Biochemist: The target is a SnoaL-like domain-containing protein from unclassified Candidatus Saccharibacteria.

Its sequence is: MSSNGKFDIKNLKRAWESGDVSQLMANYAEGFKQTEMDASTPPSNPRLRTRQQFADVVESGLARGAKMTLSNLVPGQKQAAYGFSCLMPSGVKMVGNTILELKNGKIIKDTTVQVLDK

The starting minibinder is: MSEELRENLEQALEASKELVKSGADDEEILYFADKLSFELEVLLKRDIDSEEIRRALKQTYEQLEKALKNDPKKIREILKSFIKFLERVRRRSQ

Modelled complex:
Amino acid sequence: MSSNGKFDIKNLKRAWESGDVSQLMANYAEGFKQTEMDASTPPSNPRLRTRQQFADVVESGLARGAKMTLSNLVPGQKQAAYGFSCLMPSGVKMVGNTILELKNGKIIKDTTVQVLDK
Amino acid sequence: MSEELRENLEQALEASKELVKSGADDEEILYFADKLSFELEVLLKRDIDSEEIRRALKQTYEQLEKALKNDPKKIREILKSFIKFLERVRRRSQ
């Protein structure tokens, strides 16, 4: 993974879609935090993850065959965003949007809203 | 038990209760079960001070894994049992 200190959202898309957790996590800062919201973890009680918790959950899902596809990439220097779809191991699909906060070319915060794609 | 574990168990309890209360359909149940199985696998990689809690999380994880592959209709029963267990854990910590 090439990095010259600038964040490249296309590299993030490739890492997610390849399922390479090491390549993916290289984009995330040590102090990274995620806020994830869905029907069972709404904004009033969202799921919060540290960098390690995020890495572990992502690794578990990808290892079991969860398949991510990123779209609608919005690049930026302080913030970036993307839409995504995910085919879950059970065969159901979810879709969502993520807003990223960036510092020194790394992701420091992920805010994700997602829903089941019925 | 550690503060981190308590927070994870409380969030799992509230999310599971909300799912059941909402009248979730089969697809919503499958989505939740996938996500819960990821979370349980992660928790089981950590040090858990209570052998009772560790065994219950492992049992729930294994039941969800089996149900997701072979018998999705059992997932609701598994979640209800998990909720009852977590409510007992909450009561003991009051």

Structural biologist: Every structure and every effect on binding here is a computational prediction, not a measurement.

Biochemist: The first mutant has arginine in place of Glu28 and tryptophan in place of Tyr31, in binder helix 2. Glu28 meets the target's Leu116 and Lys118, while Tyr31 hydrogen-bonds to its Asp38 and Gln114. Is this predicted to be a better binder?

Structural biologist: No, a worse one. Trp31 packs against the target without those hydrogen bonds, and Arg28 loses the Lys118 salt bridge and only grazes Leu116. Either change could be responsible.

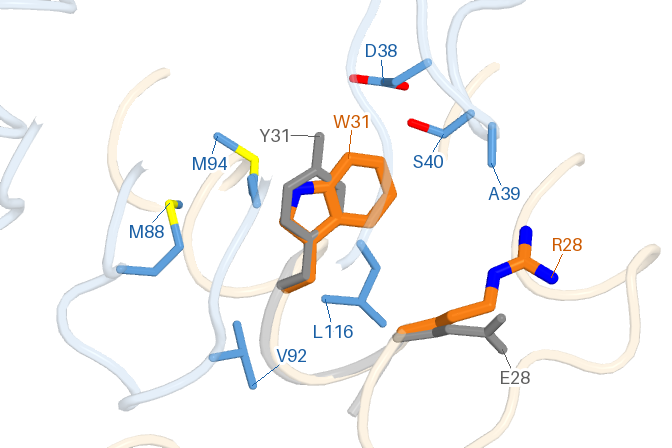
Tryptophan at 31 and arginine at 28 near target Asp38, Met94 and Leu116, with old side chains gray, new ones orange and target residues blue. Only one of the repeated predictions is pictured each time, with dashes for its possible hydrogen bonds; the description keeps to bonds found in a majority of the models.

Biochemist: Asp34, in helix 2, rests against target Met88 and hydrogen-bonds to the side chain and backbone of target Ser90. Does leucine in its place make the binder stick better?

Structural biologist: No, predicted binding worsens. Leucine still touches Met88, but its side chain cannot hydrogen-bond, which probably removes an anchor on the Ser90 loop.

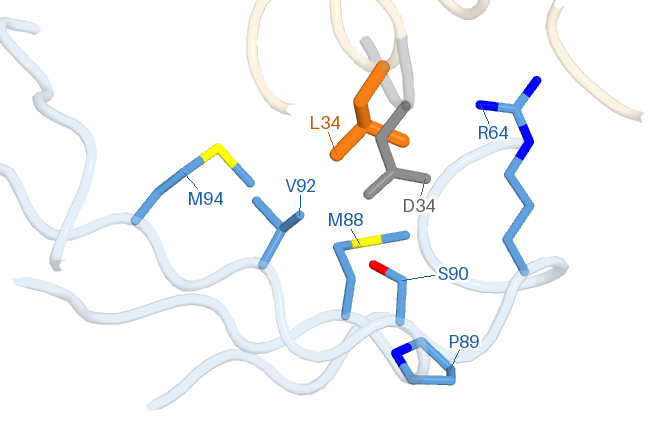
Leucine in place of Asp34, beside target Met88, Pro89 and Ser90.

Biochemist: Phe32 in helix 2 lies against target Ser40, and Glu65 in helix 3 pairs with target Arg64. With isoleucine and asparagine in their respective places, does the mutant retain less predicted affinity than its parent?

Structural biologist: Yes, far less. Ile32 finds no steady contact, and Asn65 trades the salt bridge for a hydrogen bond. Lost aromatic packing may matter, though the changes come together.

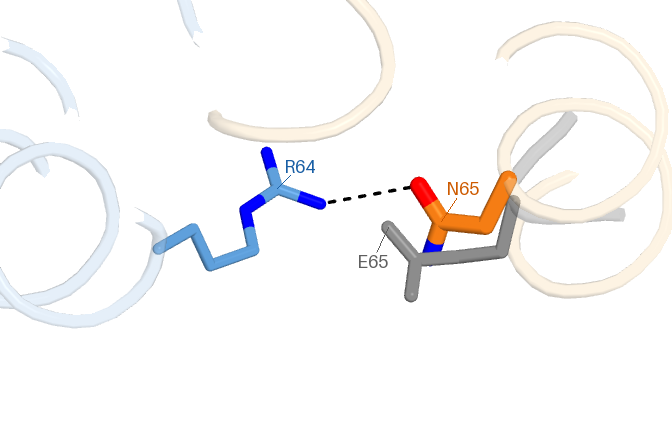
Asparagine in place of Glu65, beside target Arg64.

Biochemist: Gln11, in helix 1, hydrogen-bonds to the target backbone at Asn45 and Pro46 and leans on Arg47. Does lysine there make a better binder?

Structural biologist: No, it is predicted to be no different, so glutamine stays. Lysine still bonds to Asn45 and the Pro46 backbone, suggesting that either long hydrogen-bond donor serves.

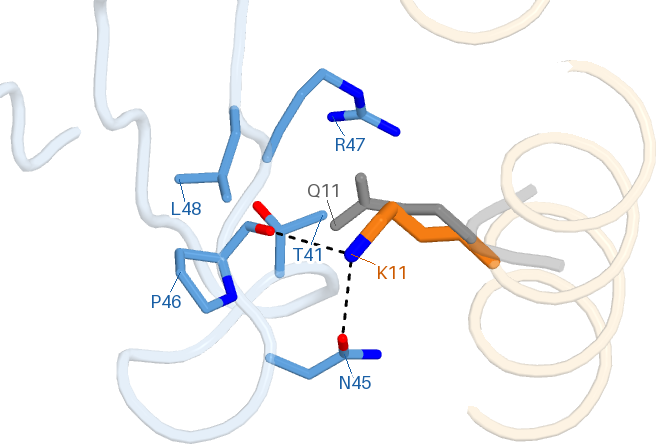
Lysine in place of Gln11, near target Asn45, Pro46 and Arg47.

Biochemist: Next come alanine in place of Glu28, the partner of target Leu116 and Lys118, and tyrosine in place of Leu68, which brushes target Ser90 from helix 3. Do they improve binding?

Structural biologist: No, modelled binding is worse. Tyr68 settles against target Pro89 and Ser90, but Ala28 hardly reaches Leu116 and loses the salt bridge. Binder Ser37 also stops bonding to target Arg64, so several causes are possible.

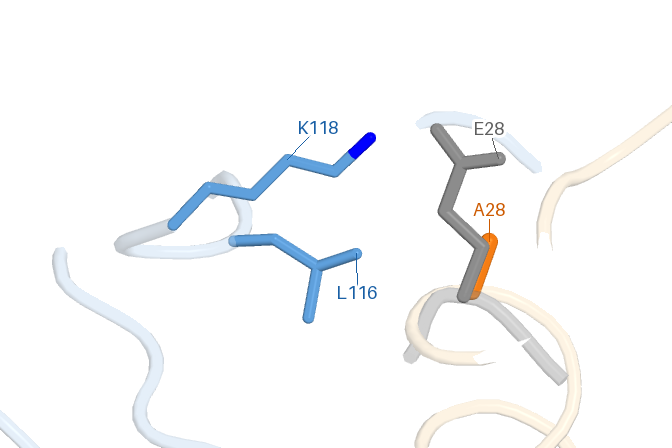
Alanine in place of Glu28, near target Leu116 and Lys118.

Biochemist: Glu14 in helix 1 grazes target Asn45, and Ser37 in helix 2 hydrogen-bonds to target Arg64. Is affinity lower with serine in place of Glu14 and valine in place of Ser37?

Structural biologist: No, predicted affinity is higher, and this mutant becomes the parent. Ser14 hydrogen-bonds to Asn45, Val37 packs against Arg64, and binder Phe38 gains contact with target Ser60. Valine may suit arginine's hydrocarbon stem, but neither change can take the credit alone.

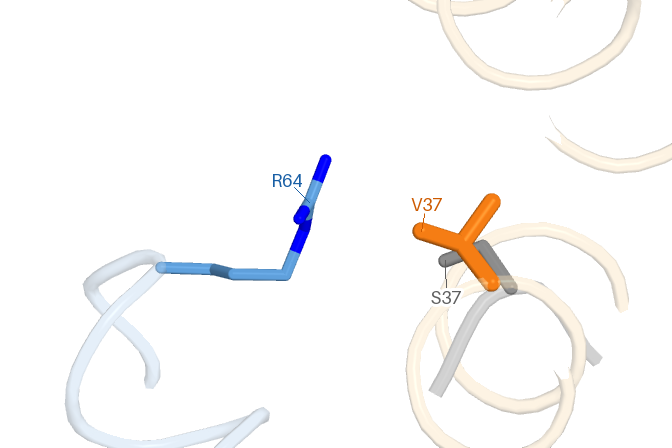
Valine in place of Ser37, beside target Arg64.

Biochemist: Glu27, early in helix 2, only skims target Val92, Leu116 and Lys118. Does lysine there make a better binder?

Structural biologist: No, the prediction is about the same, and the parent stays. Lys27 hydrogen-bonds to the backbone of Lys118, the target's last residue, which may be too mobile to offer much.

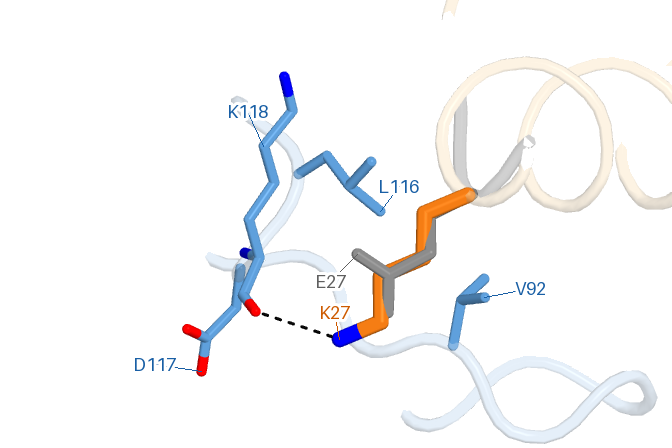
Lysine in place of Glu27, near target Val92, Leu116 and Lys118.

Biochemist: In helix 2, Asp34 holds target Ser90, and Glu39 forms salt bridges with target Arg47 and Arg49. Does leucine in place of each make the binder stick better?

Structural biologist: No, predicted binding is far worse. The binder cannot be placed reliably, so there are no new contacts to describe. Plausibly, removing both carboxylates leaves too little to position the helix.

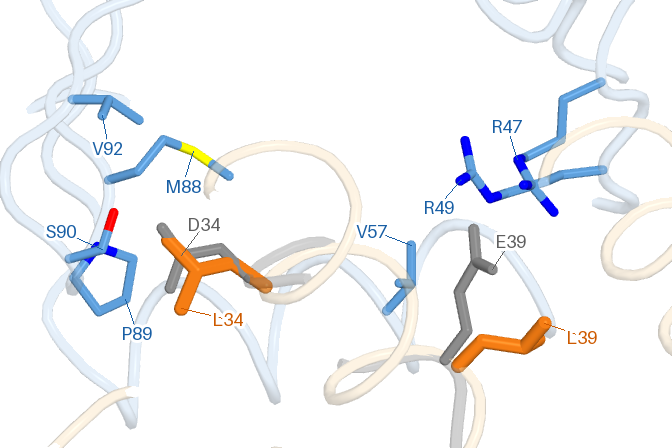
Leucines at 34 and 39, overlaid on the parent's pose, near target Arg47, Arg49 and Ser90.

Biochemist: Take glutamine in place of that arginine-binding Glu39, with aspartate in place of the lightly engaged Glu27. Does this retain less affinity than the parent?

Structural biologist: Yes, it is computed to retain less. Asp27 remains marginal, Gln39 has no stable partner, and binder Lys35 loses its salt bridge to target Asp38. Glutamine has glutamate's size without its charge, so I suspect the arginines need an acid, although that change is not isolated.

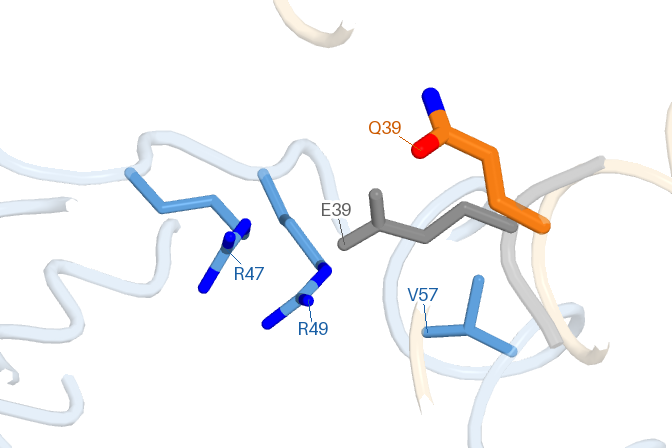
Glutamine in place of Glu39, near target Arg47, Arg49 and Val57.

Biochemist: Val42, in helix 2, sits against Asp56 and Val57 on a target helix. Does alanine in its place make a better binder?

Structural biologist: Yes, it is predicted to, and it is carried forward. Alanine keeps both contacts, while binder Glu41 now packs against target Ser60 and binder Lys45 pairs with target Glu59. The smaller side chain probably lets the helices settle closer.

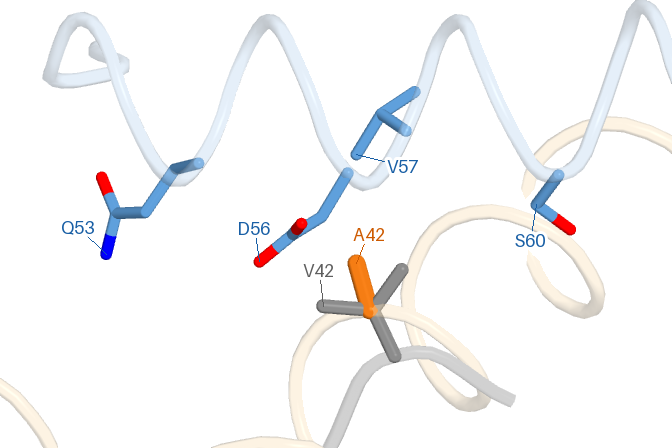
Alanine in place of Val42, facing target Asp56, Val57 and Ser60.

Biochemist: Does isoleucine in place of Asp34, which nestles against target Met88, Pro89 and Ser90, help the binder stick?

Structural biologist: No, modelled binding is far worse. Ile34 touches target Met88 and Val92, but the Ser90 hydrogen bonds vanish, and binder Leu30 and Phe38 slip off Ser90 and Pro89, respectively. Hydrophobic contact apparently cannot replace that polar fit.

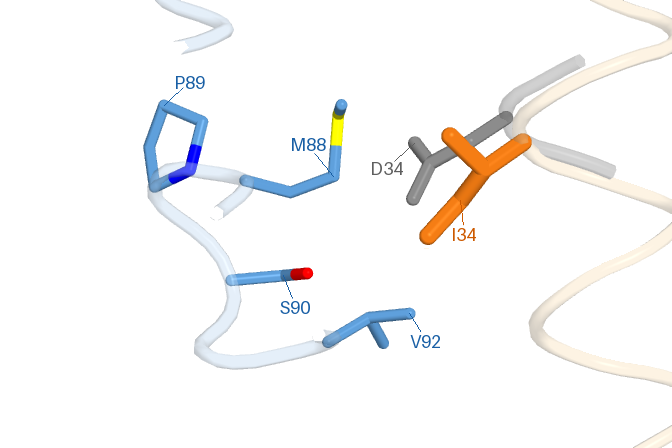
Isoleucine in place of Asp34, near target Met88, Ser90 and Val92.

Biochemist: Glu4 in helix 1 hydrogen-bonds to target Gln53, and Ala42 touches target Asp56 and Val57. Is affinity lower with histidine in place of Glu4 and glutamine in place of Ala42?

Structural biologist: Yes, predicted affinity drops. His4 merely rests on Gln53. Gln42 bonds to target Ser60 and the Asp56 backbone, yet far along the helix, binder Glu28 and Tyr31 lose their bonds to target Lys118 and Asp38. Bulk at 42 may shift the helix, though histidine could contribute.

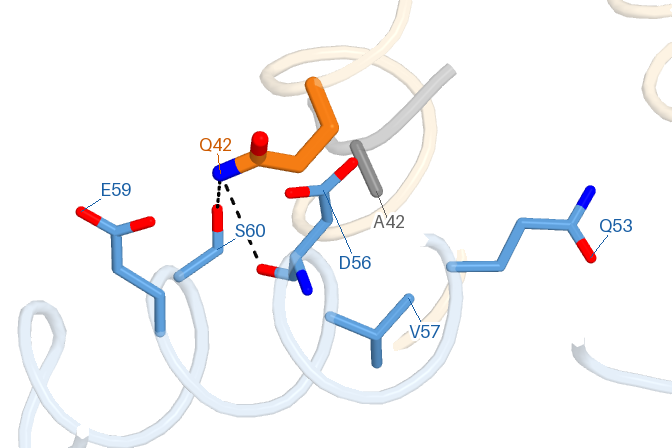
Glutamine in place of Ala42, near target Asp56, Val57 and Ser60.

Biochemist: Suppose aspartate takes the place of both Glu4, the partner of target Gln53, and Leu30, which covers target Ser90 and Val92 from helix 2. Does binding improve?

Structural biologist: No, it is expected to worsen. Asp4 keeps the hydrogen bond, whereas Asp30 scarcely reaches its neighbours, and binder Lys35 ends up near the like-charged target Arg47. A short acid facing hydrophobic Val92 seems the likelier problem.

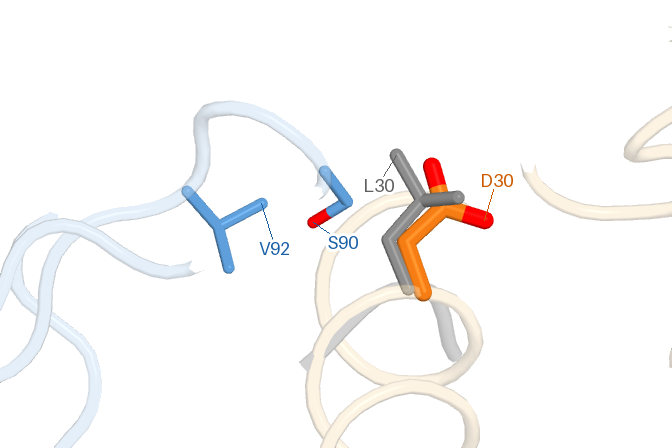
Aspartate in place of Leu30, near target Ser90 and Val92.

Biochemist: What about phenylalanine in place of Asp34, at the target's Ser90 loop, and tryptophan in place of Val37, against its Arg64? Is that a better binder?

Structural biologist: No, a far worse one by prediction. Phe34 contacts target Arg64, Met88 and Pro89 but makes no bonds to Ser90, and Trp37 only brushes Arg64. The missing aspartate fits the earlier losses, and the large rings may add crowding.

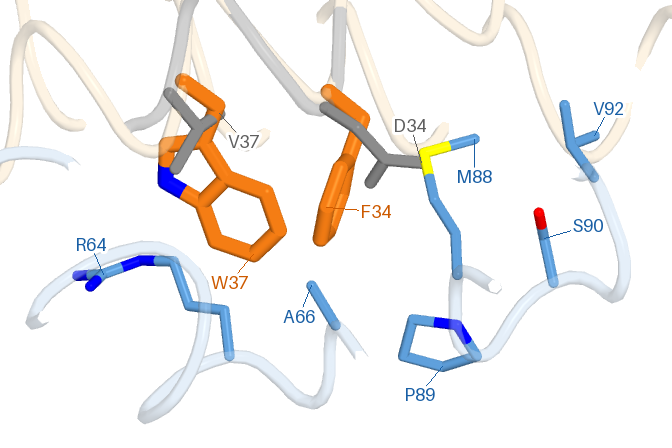
Phenylalanine at 34 and tryptophan at 37, near target Arg64, Met88 and Pro89.

Biochemist: Glu18 in helix 1 skims target Ala39 and Ser40, while Tyr61 in helix 3 lies against target Arg64 and hydrogen-bonds to it. Do arginine in place of Glu18 and phenylalanine in place of Tyr61 leave less affinity?

Structural biologist: No, this mutant is predicted to hold more, and it becomes the parent. Arg18 bonds to the Ala39 backbone and stretches over target Ser40 and Pro42. Phe61 keeps the packing without the hydroxyl. Arginine's reach is a plausible explanation, but the gain belongs to the pair.

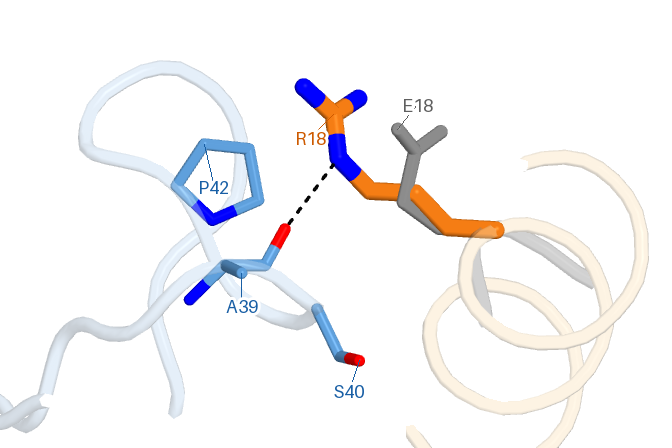
Arginine in place of Glu18, beside target Ala39, Ser40 and Pro42.

Biochemist: In helix 2, Tyr31 bonds to target Asp38 and Gln114, and Lys35 pairs with target Glu36 and Asp38. Does the binder stick better with arginine in place of Tyr31 and methionine in place of Lys35?

Structural biologist: No, predicted binding stays roughly where it is, so neither is kept. Arg31 forms a salt bridge to Asp38, bonds to target Ser40 and still covers target Met94 and Leu116. Met35 meets target Met88. The relocated positive charge may offset what is lost.

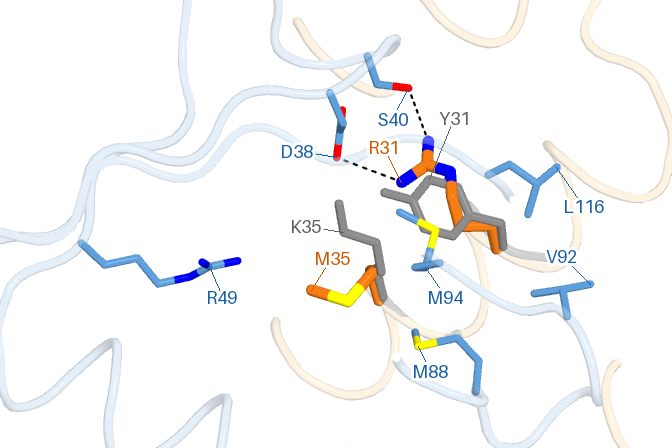
Arginine at 31 and methionine at 35, near target Asp38, Ser40 and Met88.

Biochemist: Does tryptophan in place of that same Tyr31, with valine in place of Glu65, a salt-bridge partner of target Arg64, make a better binder?

Structural biologist: No, it is modelled as no different, and the parent stands. Trp31 lies across target Asp38, Ala39, Met94 and Leu116, while Val65 hardly meets Arg64. Broader packing may compensate, or the lost polar bonds may matter little.

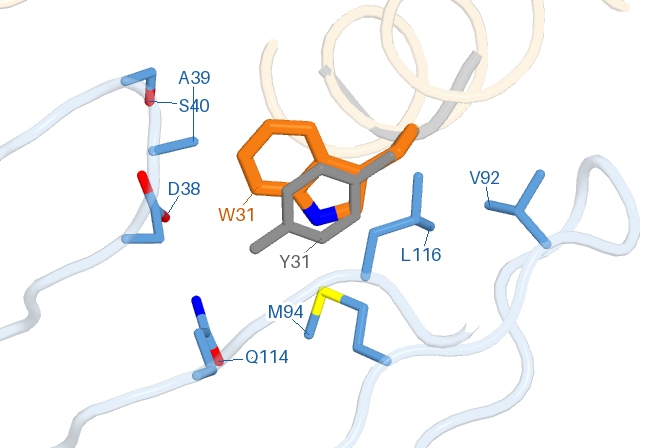
Tryptophan in place of Tyr31, near target Asp38, Ala39, Met94 and Leu116.

Biochemist: In helix 1, Ala12 has no steady target contact and Leu19 grazes target Ser40. Does a mutant with leucine in place of Ala12 and isoleucine in place of Leu19 retain less affinity?

Structural biologist: No, predicted affinity is about the same, and neither change is kept. Leu12 brushes target Arg47 and Ile19 packs against Ser40. Binder Asn8 and Gln11 gain bonds to Arg47, but Gln11 releases target Pro46 and binder Glu39 loses some packing, so the effects may cancel.

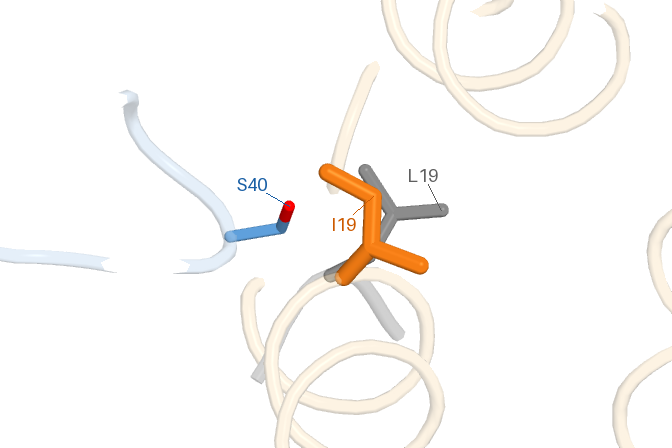
Isoleucine in place of Leu19, beside target Ser40.

Biochemist: Which design comes out best overall?

Structural biologist: The one carrying Ser14, Arg18, Val37, Ala42 and Phe61. It is predicted to bind far better than the start, with a confidently modelled interface.

Its sequence is: MSEELRENLEQALSASKRLVKSGADDEEILYFADKLVFELEALLKRDIDSEEIRRALKQTFEQLEKALKNDPKKIREILKSFIKFLERVRRRSQ

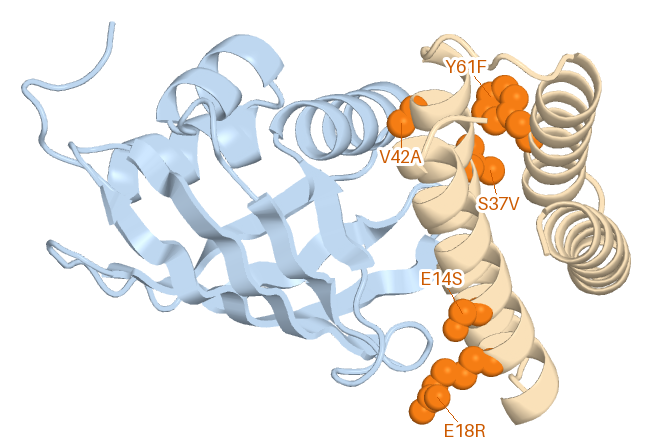
The final complex, with the target pale blue, the binder pale orange and side chains that differ from the start as orange spheres.

Biochemist: So what does this target want from a binder?

Structural biologist: The predictions favor an interface carried by binder helix 2. The clearest preferences are aspartate at 34, to hydrogen-bond with target Ser90, and a small residue at 42, against target Asp56 and Val57. Paired changes suggest keeping an acid at 39 for target Arg47 and Arg49, leucine at 30 for target Val92, glutamate at 28 by target Leu116, and phenylalanine at 32. Binder Phe38 sits centrally but is never varied.

Around that core, they favor Ser14 together with Val37, and Arg18 together with Phe61. Each pair offers a hydrogen bond to the target loop spanning Ala39 to Asn45 and a nonpolar surface to target Arg64. Binder positions 11 and 27 accept lysine, and 31 accepts other large side chains in some combinations. The things to avoid are hydrophobic residues at 34 and, less certainly, a neutral residue at 39, an acid at 30 and bulk at 42.